# Mutating a minibinder against a Capnocytophaga cyclic nucleotide-binding domain-containing protein

Target sequence: MLLNYFSSLTPLTEKESALIDSLFVERTFRKRETLWQEGDPCKYFYFVEEGCLKLYKVDDKGGEHIFQFATENHWLTDMRSFQEKTPSLLTAEALEETSTRAITLENLNRLYEEIPALNLVFRKLSERNQQVLQDRILELLSGSAQDCYVSFSKHYPQLIHRLPQTQIAAFLGITPEFFSKMKAQLLRQ

Starting minibinder: GDDDDDDDDEDDEEDEEEIEDLLGEFGELYEEAVDDDDDDDEDARNQRGRDAFALQLAVQDFQDFLAQHGDLAAAAAMLQFYLDIFDRARQ

Backbone model:
């Protein structure tokens, strides 16, 4: 899982693969278990081997806003909290039983020093994630809720039928009631 | 001449000031988006919800970028990029 992710992006020696394996620890979570809560520092950068995570915040009215999903071969962290060792403004939670490989900032920096090719791997990951986020922000501001849903379907095809509708609505920034109406209208087309 | 401000990467102190001003603008837009003074058009309420969410995501993206790269001029450019998008969407 983790080693296959890296080796698909850059050649690795046996020694380099062993180092990666030694610096990433296994972290497993039951459904609804939190990885961290708002107010706690995020101590790890997580790679999902199996399962699904969400990164979210609850507003003053109890509304849930989902900033990110992470499923197999995806990464999840609060980057500012992880890098700066400050409290996170977000909560990370497992949506189903989830297995991860997790790394501390100190050990990630060691990987960058020992395996320089990984710098490019993580830079491309960050650029891709930023591009996806920018597209999502533009769609929220200038597109319809339907446009946002179509985009979600393209980026997370494996999650469309896997997630509760209320969670998808929270990711799209709309109410469950509006999402239900929108989908009913879409099916009539 | 002595003021080459078209690039914003010449002085960290200038970039930090620009960032504070831009974040202030985001704060004002967020407060307007969450203001519950409305007229109950379901589409308008949902658009305000999406606007507020987009503004939160933009600030999160900025914070993540700055933490990863430490490039104040690029981070300021990112905030301005999001403000330009928001202004264009609301014309």
């Amino acid at each position: 899982m983790l080693l296959n992710y890296f080796s698909s992006l850059t050649p690795l020696t046996e020694k380099e693969s062993a180092l990666i394996d030694s610096l990433f620890v296994e972290r497993t979570f039951r459904k609804r278990e939190t990885l961290w809560q708002e107010g706690d520092p995020c101590k790890y950068f997580y790679f999902v081997e199996e399962g699904c995570l969400k990164l979210y915040k609850v507003d003053d009215k109890g509304g849930e806003h989902i900033f990110q999903f992470a499923t197999e071969n995806h990464w999840l962290t609060d980057m500012r909290s992880f890098q700066e060792k400050t409290p996170s403004l977000l909560t990370a939670e497992a949506l189903e039983e989830t297995s991860t490989r997790a790394i501390t900032l100190e050990n990630l920096n060691r990987l960058y020093e020992e395996i320089p090719a990984l710098n490019l791997v993580f830079r491309k990951l960050s650029e891709r994630n930023q591009q996806v986020l920018q597209d999502r922000i533009l769609e929220l501001l200038s597109g319809s809720a339907q446009d946002c849903y179509v985009s979600f379907s393209k980026h997370y095809p494996q999650l469309i039928h896997r997630l509760p509708q209320t969670q998808i609505a929270a990711f799209l920034g709309i109410t469950p009631e509006f999402f239900s109406k929108m989908k009913a209208q879409l099916l009539r087309q | 001449g002595d003021d080459d401000d078209d690039d914003d990467d010449e002085d960290d102190e200038e970039d930090e000031e620009e960032i504070e001003d831009l974040l202030g603008e985001f704060g004002e837009l967020y407060e307007e988006a969450v203001d519950d003074d409305d007229d109950d058009d379901e589409d308008a309420r949902n658009q305000r919800g999406r606007d507020a969410f987009a503004l939160q995501l933009a600030v999160q993206d900025f914070q993540d970028f700055l933490a990863q790269h430490g490039d104040l001029a690029a981070a300021a450019a990112m905030l301005q990029f999001y403000l330009d998008i928001f202004d264009r969407a609301r014309q």

All structures and binding outcomes here were computed rather than measured.

## Round 1: Y82Q

Y82Q was expected to be a weaker binder than the starting design, which remained the reference. On the binder's third helix, tyrosine had rested against target Q134 and I137, whereas glutamine only grazed them. The broad ring probably covered this patch better than a slim, polar side chain.

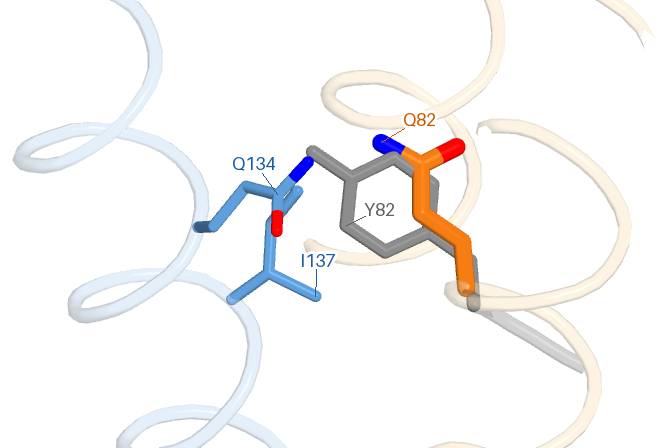
Y82Q beside target Q134 and I137, with the old side chain gray, the new one orange and target residues blue. Throughout, dashed lines are the polar contacts of just the one model drawn; a bond that most other predictions lack is treated as absent in the text.

## Round 2: Q56G

With Q56G, the design was expected to bind more weakly, and the mutation was dropped. Glutamine's light contact with target F67 disappeared. Glycine's flexibility may also have destabilized the binder's second helix, where this residue sat.

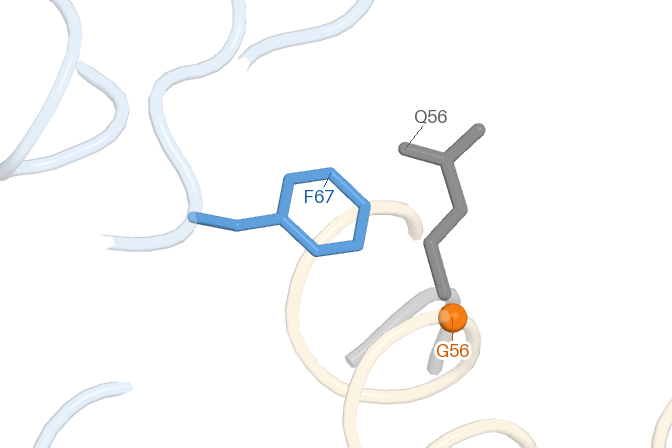
Q56G near target F67.

## Round 3: F81Y and Y82F

Together, F81Y and Y82F gave an expected weaker binder and were not kept. Binder F82 still lay against target Q134 and I137, while the faint contact at binder position 81 shifted from target Q134 to L138. These small differences did not explain the decline or show which hydroxyl change mattered.

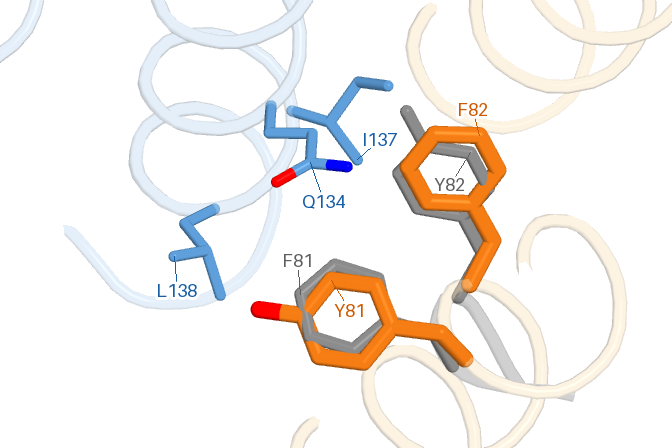
Y82F and F81Y with target Q134, I137 and L138.

## Round 4: A54D and R90T

The A54D and R90T variant was expected to be a much weaker binder and was discarded. It could not be placed reliably on the target. In the reference, binder A54 nestled against target L140 and L141, and binder R90 hydrogen-bonded to the backbone of target L141. Burying a charge beside leucines could have been costly, as could losing arginine's reach.

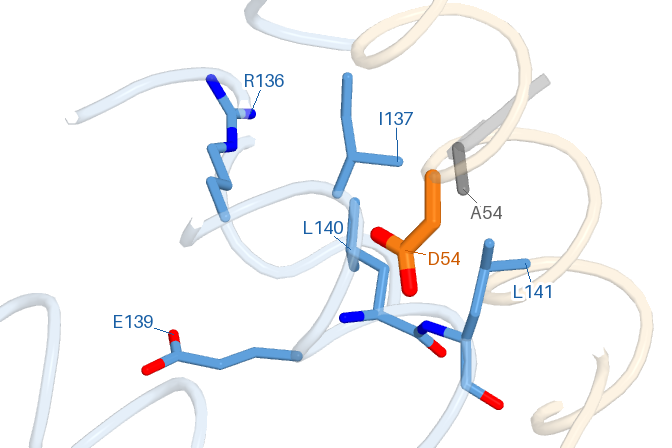
A54D overlaid on the reference pose, with target R136, I137, E139, L140 and L141.

## Round 5: A54E and F81Y

Combining A54E with F81Y also produced an expected much weaker binder, leaving the reference unchanged. Again, no dependable binding pose emerged. Binder F81 had only skimmed target Q134, making the acid beside target L140 and L141 the likelier cause. Both acids tried at binder position 54 fitted that reading, although neither was tested alone.

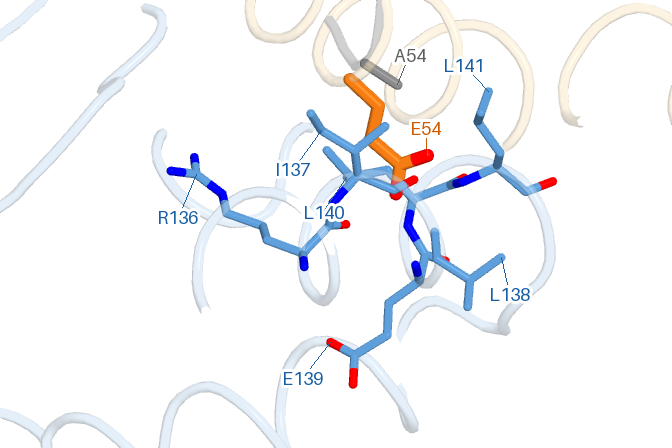
A54E overlaid on the reference pose, with target residues R136 through L141.

## Round 6: N46Q

N46Q was expected to be a stronger binder and became the reference. Asparagine, on the binder's second helix, had leaned on target F178. Glutamine kept that contact and added hydrogen bonds to target T175, including its backbone. The extra methylene probably brought the amide within reach. Binder D51 also gained contact with target L141.

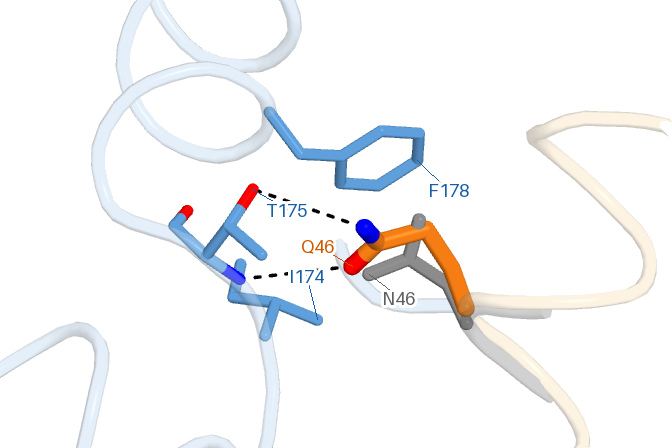
N46Q with target I174, T175 and F178.

## Round 7: L57V and D64E

A much weaker binder was expected from L57V with D64E, so neither was retained. Binder L57 had fitted among target F67, L133, R136 and I137. The shorter valine lost L133 and R136 while picking up L140. Binder E64 stayed near the like-charged target D78 but lost aspartate's contact with target M79 and hydrogen bond to the target R80 backbone.

Contacts shifted elsewhere too: binder R50 gained a hydrogen bond to the target L172 backbone, while binder Q47 lost its bond to the target L140 backbone. Either mutation might have unsettled the helix's fit.

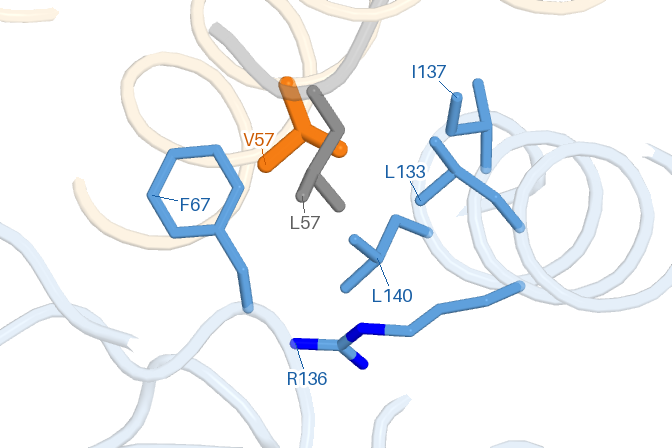
L57V among target F67, L133, R136, I137 and L140.

## Round 8: Q60S and F86Y

Q60S plus F86Y was expected to bind more weakly than the N46Q reference and was set aside. Binder positions 60 and 86 still met target F67 and L141, respectively. However, binder D51 and A89 lost contact with target L141, and binder Q47 lost its hydrogen bond to target L140, while binder F81 gained contact with target L138. A looser fit around the leucines was plausible, but neither mutation could be singled out.

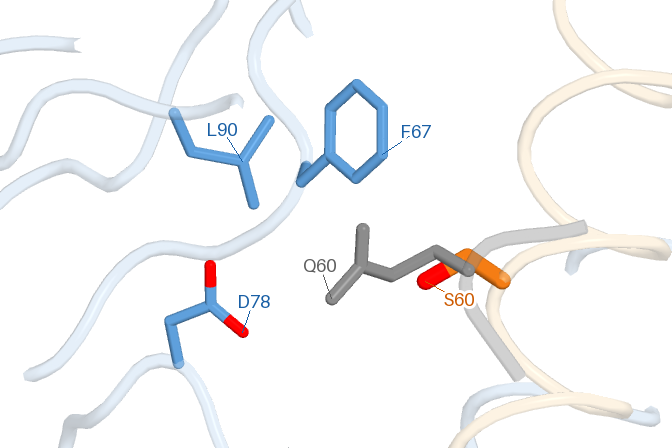
Q60S with target F67, D78 and L90.

## Round 9: A58Q

On its own, A58Q made for an expected much weaker binder and was rejected. Its placement on the target was uncertain. The alanine, on the binder's second helix, had just brushed target I137, so there may have been too little room for a longer, polar side chain.

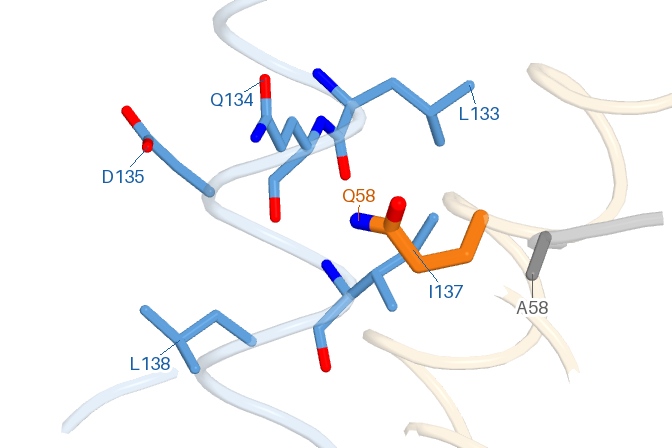
A58Q overlaid on the reference pose, with target L133, Q134, D135, I137 and L138.

## Round 10: R50E and F65L

The design carrying R50E and F65L was expected to be a far weaker binder and went no further. No trustworthy complex was predicted. Binder R50 had stretched along target L140, G173 and I174, whereas binder F65 had only grazed target Q130. Shortening the arginine and reversing its charge seemed the likelier problem, though F65L could have disturbed the fold.

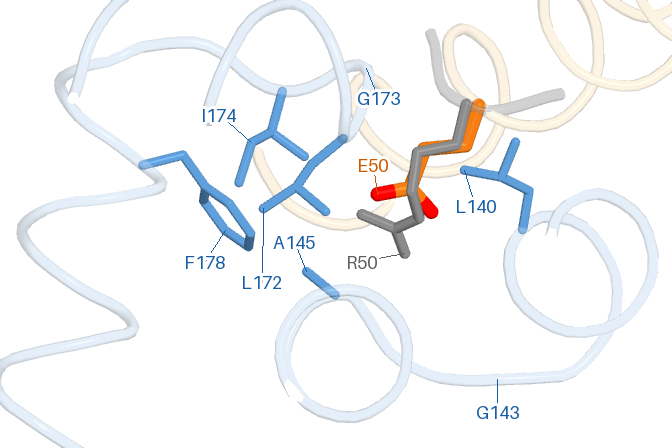
R50E with target L140, G143, A145, L172, G173, I174 and F178.

## Round 11: M78H

M78H was expected to bind about as well as the reference, which stayed in place. This position on the binder's third helix traded a glancing contact with target Q130 for one with Q134, suggesting that it contributed little.

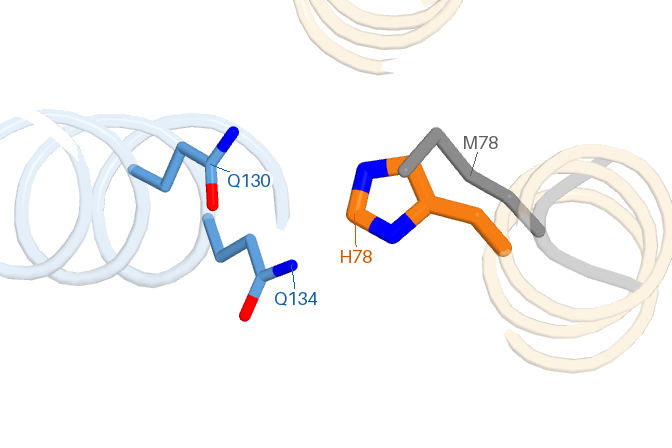
M78H near target Q130 and Q134.

## Round 12: F53L and Q63Y

F53L with Q63Y was expected to be a much stronger binder and became the reference, with N46Q carried along. The smaller binder L53 kept phenylalanine's contacts with target H65, L140 and G173 but gave up I66, F67 and R136. Binder Y63 lay against target R80, as glutamine had, now offering a ring that could suit arginine's flat, charged group.

Meanwhile, Y30 on the binder's first helix gained hydrogen bonds to target D59 and H65, and binder D51 lost contact with target L141. Less bulk at binder position 53 may have let the first helix approach, but neither mutation was tested separately.

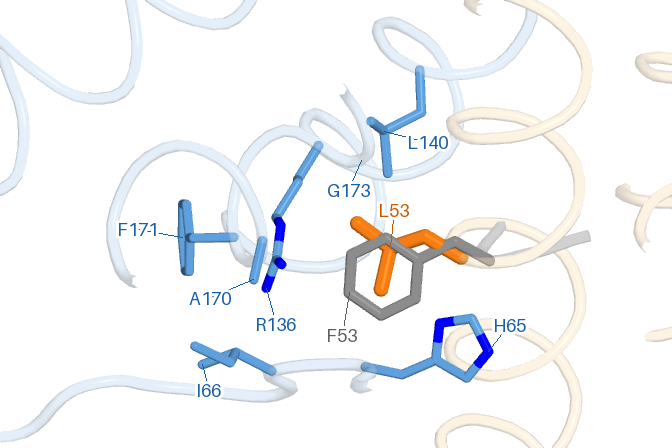
F53L with target H65, I66, R136, L140, A170, F171 and G173.

## Round 13: I85V

Expected binding was essentially unchanged by I85V, which was not adopted. On the binder's third helix, valine met target L138 and L141 just as isoleucine had, so the extra carbon appeared dispensable.

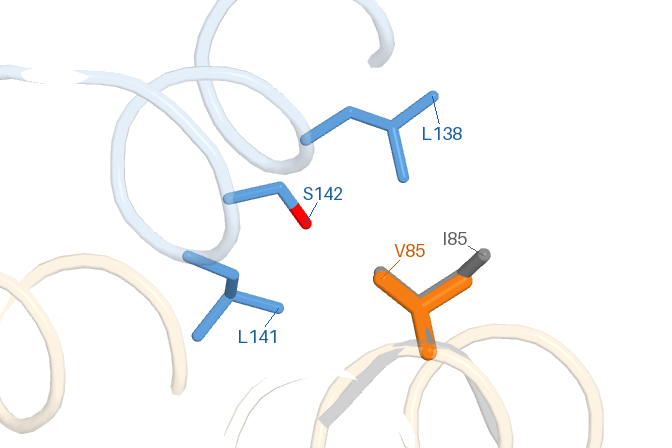
I85V with target L138, L141 and S142.

## Round 14: G1S and A74Q

G1S and A74Q gave an expected binder of similar strength, and the reference stood. Neither the binder's N-terminus nor position 74 on its third helix held a lasting target contact, before or after.

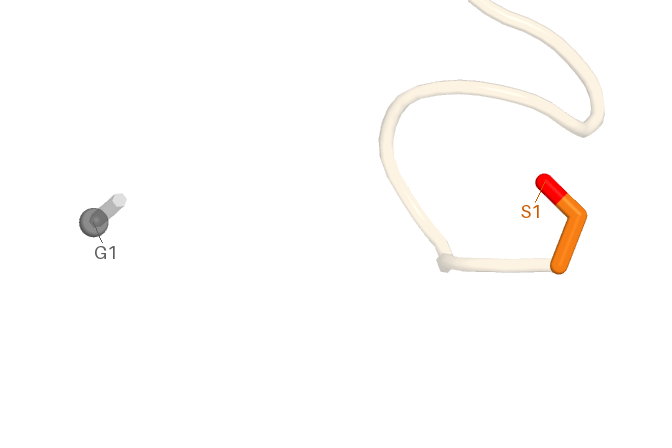
G1S, with the old binder overlaid on the new pose and no target residue close enough to draw.

## Round 15: G1S and D87R

Pairing G1S with D87R left expected binding about level, and neither was kept. Neither position engaged the target steadily. Binder Q60 lost a hydrogen bond to target D78 and binder I85 lost contact with target L141, apparently at little cost.

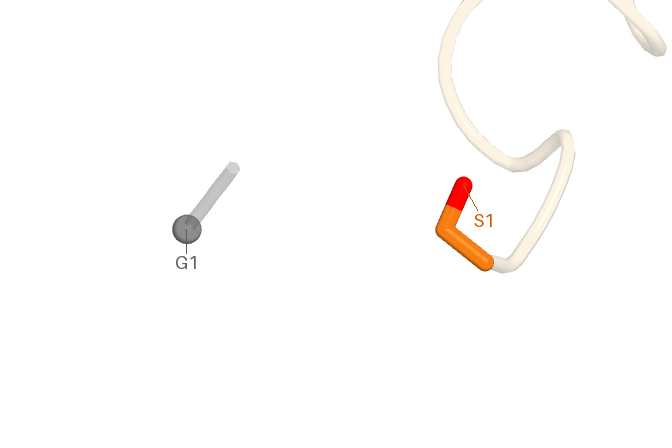
G1S, with the old binder overlaid on the new pose and no target residue nearby.

## Round 16: D2V and H69F

The D2V and H69F variant was expected to be a comparable binder and did not replace the reference. Neither new hydrophobic side chain, in the binder's opening loop or second helix, found a steady partner on the target.

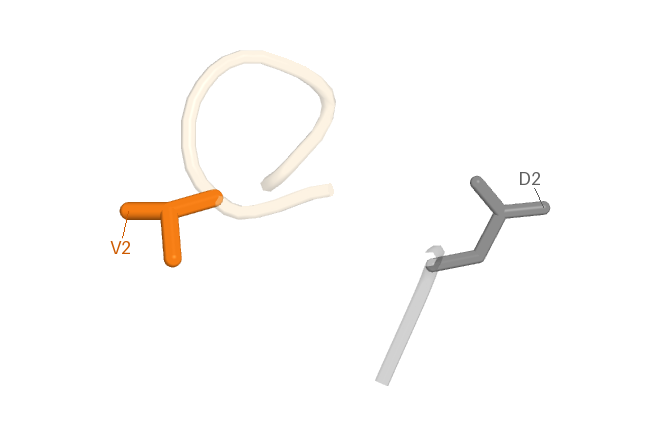
D2V, with the old binder overlaid on the new pose and no target residue in range.

## Round 17: D11E and F86H

With D11E and F86H, expected binding hardly moved, so the reference was retained. Binder position 11 remained clear of the target. Binder H86 preserved phenylalanine's contact with target L141, suggesting that a more polar ring could serve there.

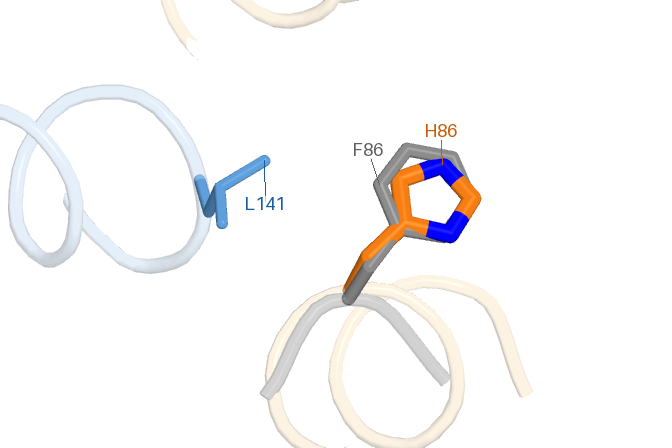
F86H beside target L141.

## Round 18: E42A and L57K

E42A and L57K yielded an expected much weaker binder and were dropped. The model found no convincing pose. Binder E42 had rested on target F178, a contact alanine might not reach. Lysine at binder position 57 would have put a charge among target F67, L133 and I137, beside the like-charged R136. That seemed the greater liability, though it was not isolated.

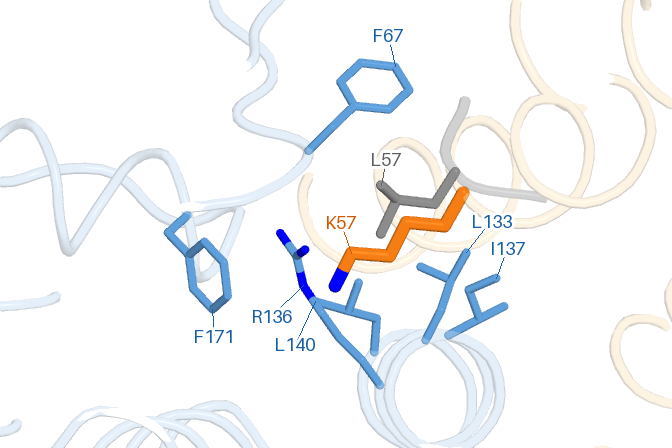
L57K overlaid on the reference pose, with target F67, L133, R136, I137, L140 and F171.

## The resulting design and the target's preferences

The best design came from round 12 and carried N46Q, F53L and Q63Y. It was expected to be a much stronger binder than the start, with a confidently predicted interface.

Final sequence: GDDDDDDDDEDDEEDEEEIEDLLGEFGELYEEAVDDDDDDDEDARQQRGRDALALQLAVQDFYDFLAQHGDLAAAAAMLQFYLDIFDRARQ

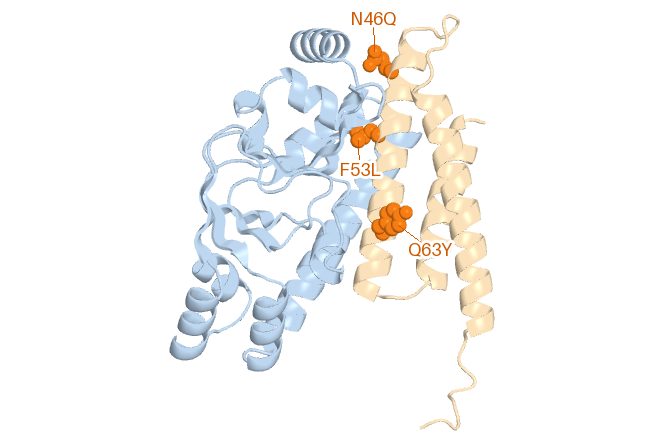
The final complex, with the target pale blue, the binder pale orange and side chains that differ from the start as orange spheres.

The predictions favored a close, nonpolar fit between the binder's second helix and target F67, L133, I137, L140 and L141. That meant leucine at binder position 57 and small alanines at 54 and 58. On the binder's third helix, they favored Y82 against target Q134 and I137, while isoleucine or valine at 85 and phenylalanine or histidine at 86 served against the target's leucines.

Around this core, the predictions favored binder Q46 reaching target T175, binder R50 lying along target L140 and I174, and binder Q56 retained rather than glycine. They also favored binder L53 and Y63 together, accompanied by hydrogen bonds from binder Y30 to target D59 and H65.

The clearest change to avoid was enlarging binder A58 to glutamine. Acids at binder positions 50 or 54, and valine or lysine at 57, also looked unfavorable, though each came with a second mutation. Changes away from the interface brought no predicted gain.